# Mutations in a minibinder against an Alkalibacillus NTF2 family protein

The surface covered by the binder combined a helix, neighbouring loops and strands rich in aromatic side chains. It belonged to a nuclear transport factor 2 (NTF2) family protein from Alkalibacillus, and the binder was an 83-residue miniprotein.

Target sequence: MNIVCEESCGNAPRKALLRDFSIALTSGDVDAFQDLAVDDLEWQYVGGDKIVGLDQLRHTIQSKGEDNIQELRLENIITHGKTAAVDGVIHYENETYMFCDVYEFNRADKNGKVTKVKSYLIPVPS

Starting binder sequence: NKLSPEEKKELKRLKRNAKRFVKIYKAGRKSGLPKGAAVDVAFRLYPSIAFRRKSKALQDILEELAKKDPDVAELLEVLKARQ

Co-folded model of the target and the binder:
Amino acid sequence: MNIVCEESCGNAPRKALLRDFSIALTSGDVDAFQDLAVDDLEWQYVGGDKIVGLDQLRHTIQSKGEDNIQELRLENIITHGKTAAVDGVIHYENETYMFCDVYEFNRADKNGKVTKVKSYLIPVPS
Amino acid sequence: NKLSPEEKKELKRLKRNAKRFVKIYKAGRKSGLPKGAAVDVAFRLYPSIAFRRKSKALQDILEELAKKDPDVAELLEVLKARQ
Repeated sequence: MNIVCEESCGNAPRKALLRDFSIALTSGDVDAFQDLAVDDLEWQYVGGDKIVGLDQLRHTIQSKGEDNIQELRLENIITHGKTAAVDGVIHYENETYMFCDVYEFNRADKNGKVTKVKSYLIPVPS
Repeated sequence: NKLSPEEKKELKRLKRNAKRFVKIYKAGRKSGLPKGAAVDVAFRLYPSIAFRRKSKALQDILEELAKKDPDVAELLEVLKARQ
């Protein structure tokens, strides 16, 4: 998987955390989740049910085998207080999806951990 | 045959992704996720399946897999309940 991050992508501690979380969630390499999120992390793919549980999510995603993602492009990482958003593009061989992930943290400072993620994903013409 | 070469190629890709989607669903269930949550993680990881979840082609593929795998039969019931 090729990773593209716009120039300002990691120019702050929270932005670097969000970059790393987005890469881990997309690639299935989720070893970093233990340090970045709370144990009762809530995740929701919009339109679906909420998942509660960092370990359950991590073990589910880790079962992902070699994937068909060619590129993850992170376009914007926006932070404000205890909230953040990351948007970008995921390129598969023949399909392209745009995403926006909205994050909540338990603290506004750099020591905060992710408590909630809401994932929006839409197909776009290749 | 009645399918074009491009349609056959798309069906083969869909079948491959459906099997991968099923693998994630089963891993989520084994990890303790409720049925709906296991589907939603799998949808996020395999959006080609998520955006084709109502298609006849995907339904036919999953029905065939369910003949040999009760976990896939469970998955089909979850997908039907969401319609």

All structures were computed, so every effect on binding described here is a prediction and not a measurement. Each candidate carried one mutation and was compared with the current lead, initially the starting binder.

## R52N

R52N was predicted to be detrimental to binding. Arg52, in the binder's third helix, had formed a salt bridge with target Glu95. With the shorter, uncharged asparagine, the complex could not be modelled reliably, suggesting that the charge pair helped position this helix.

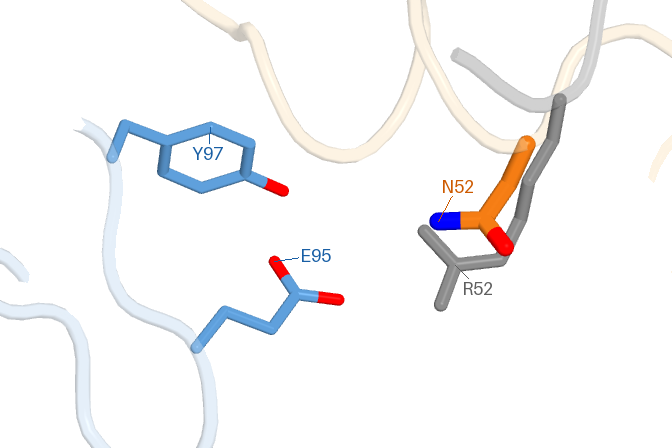
R52N near target Glu95 and Tyr97, with the old side chain in gray, the new one in orange and target residues in blue. Only one of the repeated predictions is pictured each time, with dashes for its possible hydrogen bonds; a bond that most other predictions lack is treated as absent in the text.

## R44T

The predicted binding outlook for R44T was strongly negative. Arg44, in the second helix, had lain against target Trp43 and Tyr45 while pairing with Asp101. Threonine has neither the reach nor the charge for this role, which probably explains why no dependable binding mode emerged.

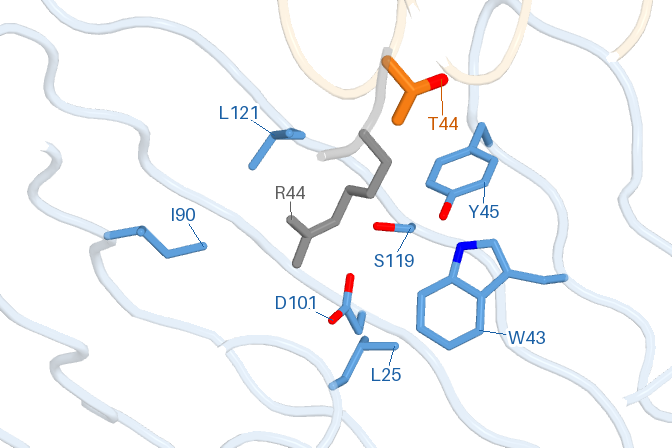
R44T with target residues including Trp43, Tyr45 and Asp101.

## F51R

The F51R variant was expected to bind far worse. Phe51, in the third helix, had rested on target Tyr97, Leu121, Ile122 and Pro123. The candidate's placement was uncertain, plausibly because a flexible, charged arginine suited this nonpolar patch much less than an aromatic ring.

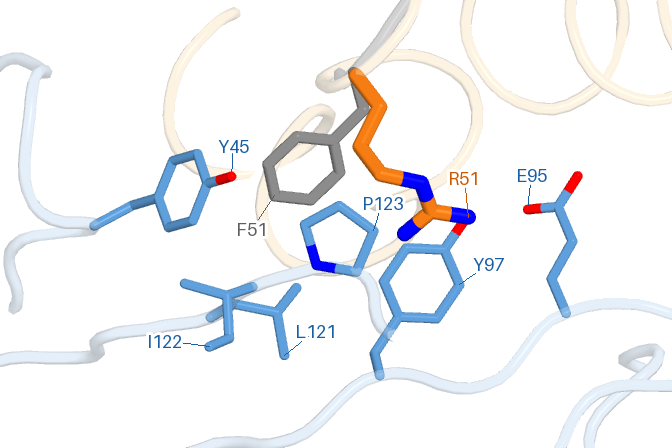
F51R, laid onto the earlier design's pose, near target Tyr97, Leu121, Ile122 and Pro123.

## K23R

In the model, K23R left the binder no better or worse at binding. Lys23, in the first helix, had only grazed target Ser63, whereas arginine hydrogen-bonded to its backbone. This probably exposed bond brought no evident gain, and lysine was retained.

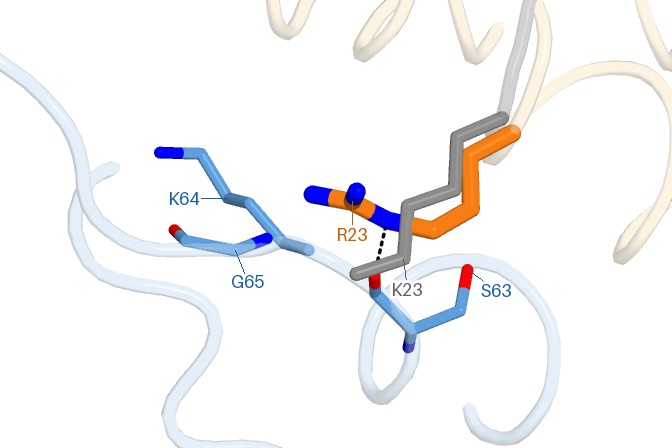
K23R beside target Ser63, Lys64 and Gly65.

## L45P

L45P was predicted to be highly detrimental to binding. Leu45, in the second helix, had nestled against target Ile61 and Lys64, and the candidate lacked a well-defined binding mode. Proline both removes leucine's hydrophobic reach and disrupts helical hydrogen bonding, so either effect could have been responsible.

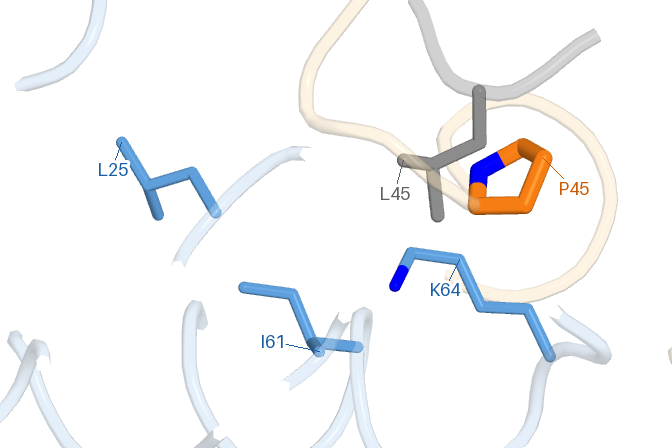
L45P near target Leu25, Ile61 and Lys64.

## I24M

For I24M, the computed outlook was negative. Ile24, in the first helix, had leaned on target Lys64, and methionine extended this contact to Thr60. The wider contact did not help, perhaps because the longer side chain was awkward to accommodate against the target helix.

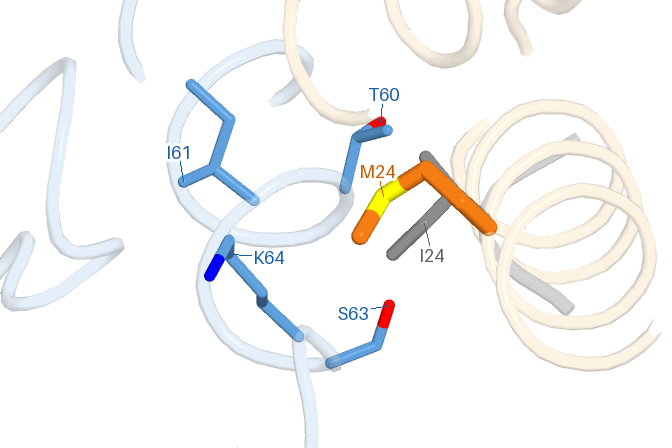
I24M beside target Thr60, Ile61, Ser63 and Lys64.

## I24V

The I24V variant was predicted to bind better and became the current lead. Valine gave up isoleucine's firm contact with target Lys64, only brushing that residue, Thr60 and Ser63. Elsewhere, binder Tyr46 gained a hydrogen bond to the backbone of target Gly65. Together with the methionine result, this suggested that less bulk at position 24 let neighbouring residues settle more favourably.

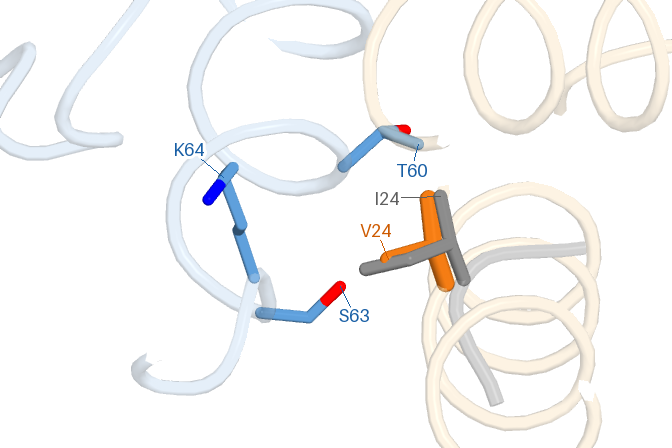
I24V beside target Thr60, Ser63 and Lys64.

## R52N revisited

Applied to the Val24 lead, R52N appeared to leave the modelled binder worse at binding. The salt bridge to target Glu95 dwindled to a marginal contact, and a gained contact between binder Val41 and target Ile51 did not compensate. The agreement between backgrounds supported a role for the charge pair, and arginine stayed.

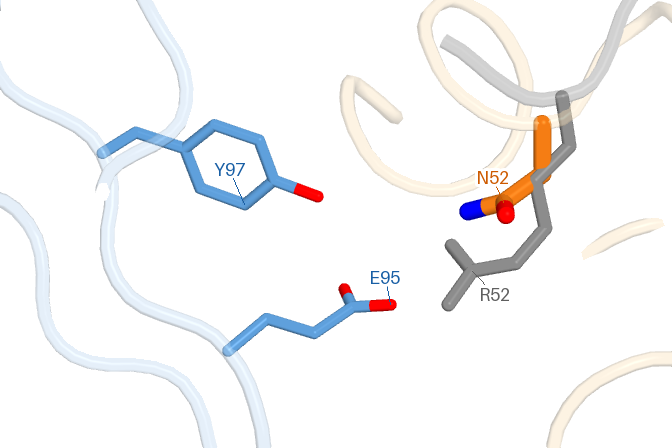
R52N near target Glu95 and Tyr97.

## R20N

R20N was predicted to benefit binding and was carried forward. Arg20, in the first helix, had lain against target Glu66 and hydrogen-bonded to its backbone. Asparagine preserved the bond with a shorter, less flexible side chain. Binder Lys9 also gained a salt bridge to target Glu93, while binder Ser48 lost its backbone hydrogen bond to target Tyr97. The benefit may therefore have come from a small repositioning of the binder.

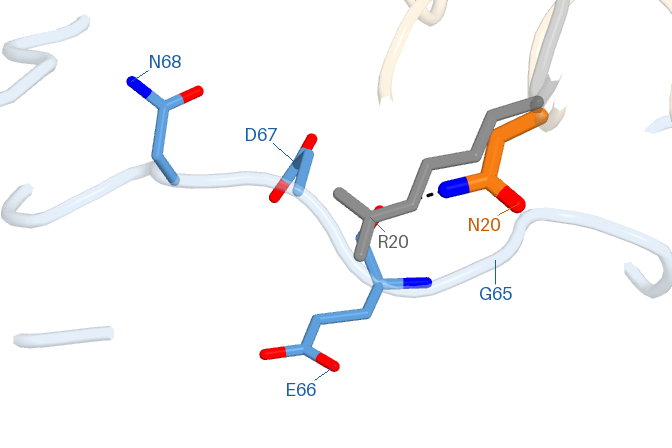
R20N beside target Gly65, Glu66, Asp67 and Asn68.

## S31E

The predicted outlook for S31E was positive, and this candidate became the current lead. Ser31, at the end of the first helix, had scarcely reached target Gln56, His59 and Thr60. Glutamate lay against Gln56 and His59, with a backbone hydrogen bond to the former and a hydrogen bond to the latter. Binder Asp40 also gained contact with target Tyr45. Glutamate's length and hydrogen-bond-accepting carboxylate probably suited this polar face of the target helix.

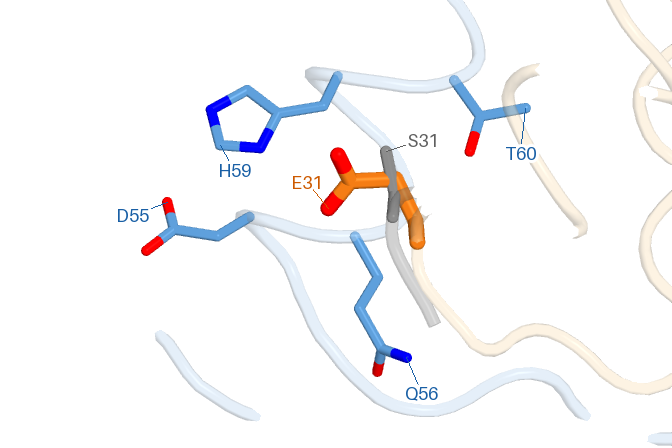
S31E beside target Asp55, Gln56, His59 and Thr60.

## R13F

The R13F variant was expected to bind about as well as the current lead. Arg13, in the first helix, had by now formed a salt bridge with target Glu93, whereas phenylalanine rested against Asn68 and Tyr92. Ring packing apparently offset the lost charge pair, and the mutation was not adopted.

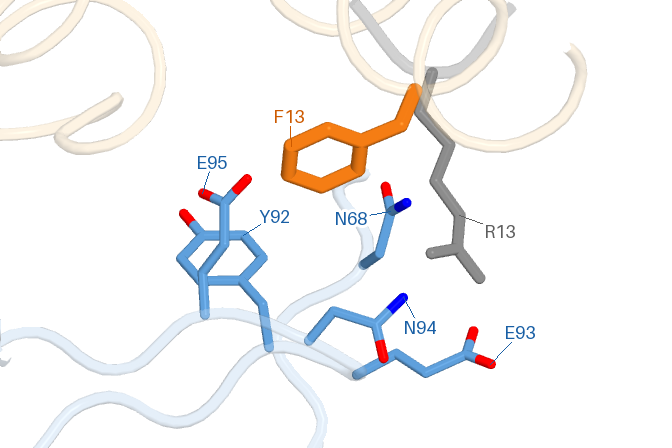
R13F near target Asn68, Tyr92 and Glu93.

## R44V

In the model, R44V left the binder much worse at binding. Arg44 had been contacting target Leu25, Trp43 and Tyr45 and forming its salt bridge with Asp101. Valine, like threonine, yielded no reliable complex. A short, branched side chain thus seemed inadequate whether polar or nonpolar, although neither candidate separated the loss of length from that of charge.

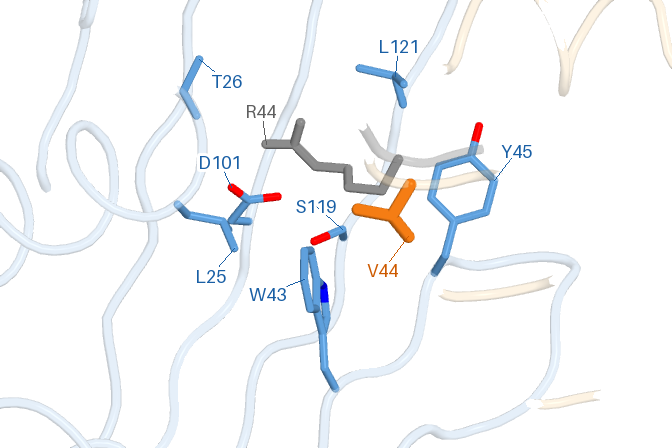
R44V with target residues including Leu25, Trp43, Tyr45 and Asp101.

## N17Y

N17Y was predicted to be strongly detrimental to binding. Asn17, in the first helix, had hydrogen-bonded to target Asn68, and tyrosine did so too. Binder Lys23, however, lost the hydrogen bond it made in the current lead to the backbone of target Ser63. The bulky ring may have shifted the helix, but the contacts did not explain so large a penalty.

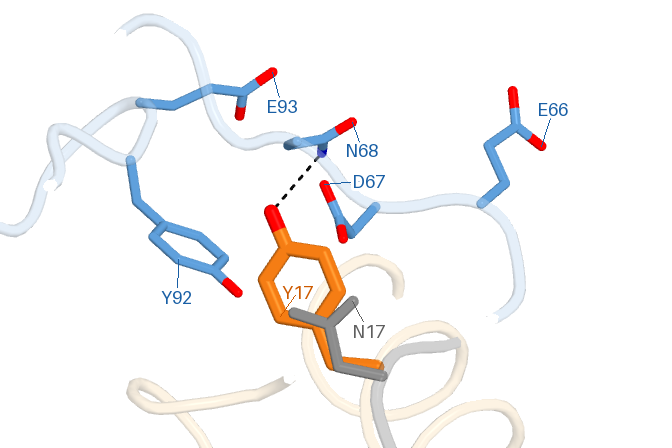
N17Y near target Glu66, Asp67, Asn68 and Tyr92.

## V41G

The computed outlook for V41G was very poor. Val41, in the second helix, had fitted against target Trp43 and Thr60, and the candidate could not be placed with confidence. Glycine probably left a gap in this packing and may also have loosened the helix.

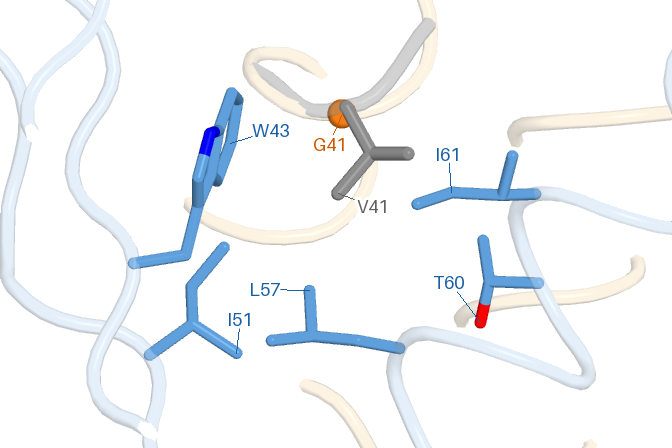
V41G, laid onto the earlier design's pose, near target Trp43, Ile51, Leu57 and Thr60.

## K23H

The K23H variant was predicted to bind about as well as the current lead, which remained unchanged. Histidine replaced lysine's hydrogen bond to the backbone of target Ser63 with simple packing against that residue. As with arginine, the nature of this contact seemed to matter little.

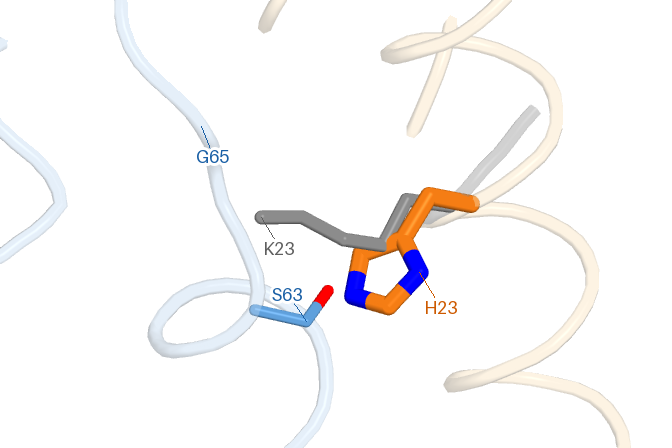
K23H beside target Ser63 and Gly65.

## E10V

E10V appeared to leave modelled binding essentially unchanged and was not kept. Glu10, early in the first helix, had hydrogen-bonded to target Asn94, whereas valine made no persistent contact. Binder Asp40 gained contact with target Trp43. The lost bond was probably peripheral and contributed little.

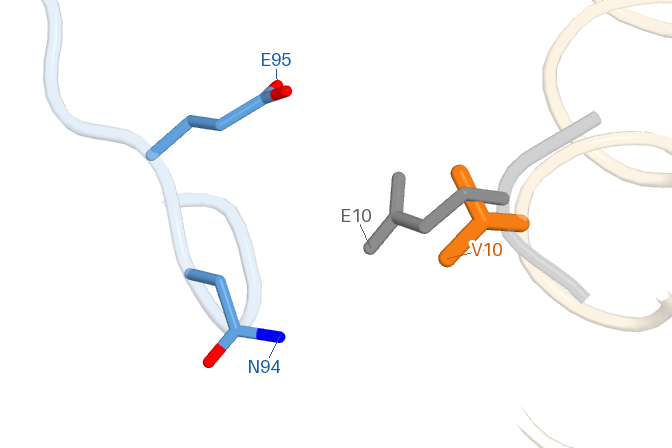
E10V near target Asn94 and Glu95.

## P47S

P47S was predicted to be severely detrimental to binding. Pro47, at the start of the third helix, had sat against target Tyr92, Tyr97 and Leu121. Serine gave no trustworthy binding mode, probably because it lacked both the nonpolar ring that fitted these residues and the rigidity that shaped the helix entrance.

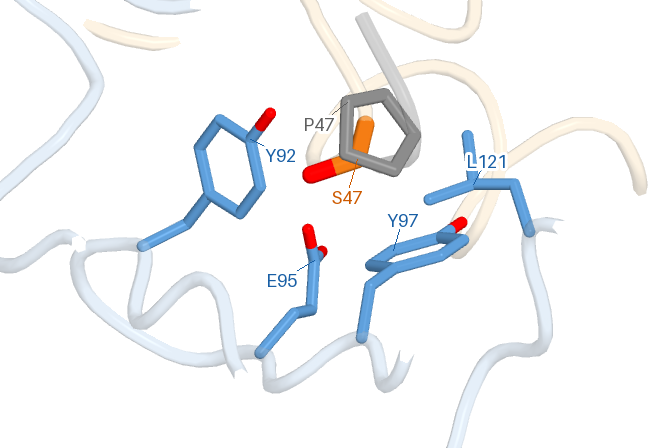
P47S near target Tyr92, Tyr97 and Leu121.

## The final design

The best design combined I24V, R20N and S31E, all in the first helix. It had a confidently modelled interface and was predicted to bind far better than the starting binder.

Final binder sequence: NKLSPEEKKELKRLKRNAKNFVKVYKAGRKEGLPKGAAVDVAFRLYPSIAFRRKSKALQDILEELAKKDPDVAELLEVLKARQ

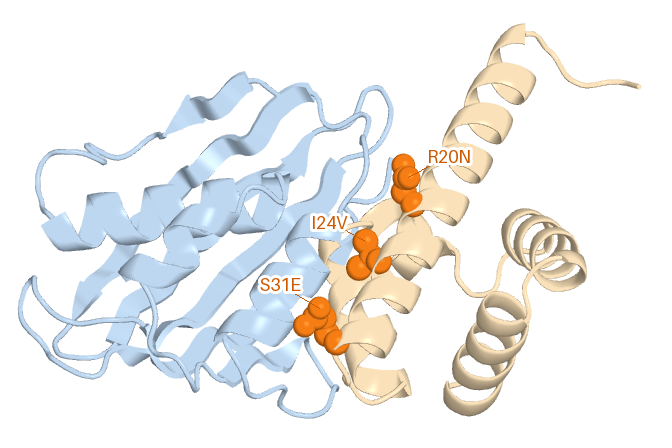
The final complex, with the target in pale blue, the binder in pale orange and the side chains changed by R20N, I24V and S31E as orange spheres.

## What the predictions favour

The binder's second and third helices appeared to carry the interface. The predictions favoured a long, positive arginine at position 44, lying across target Trp43 and Tyr45 to reach Asp101. They also favoured nonpolar side chains around it: Val41 against target Trp43 and Thr60, Leu45 against Ile61 and Lys64, Pro47 against Tyr92 and Tyr97, and Phe51 over Tyr97 and Leu121 to Pro123. Binder Arg52 supplied a useful partner for target Glu95.

Along the first helix, the models preferred compact side chains, with asparagine at 17 and 20 and valine at 24, and a longer glutamate at 31 to reach target His59. Positions 10, 13 and 23 tolerated the substitutions tried. The predictions argued against shortening either arginine at 44 or 52, placing charge at 51 or serine at 47, introducing glycine or proline into the second helix, and putting larger or longer side chains at 17 or 24.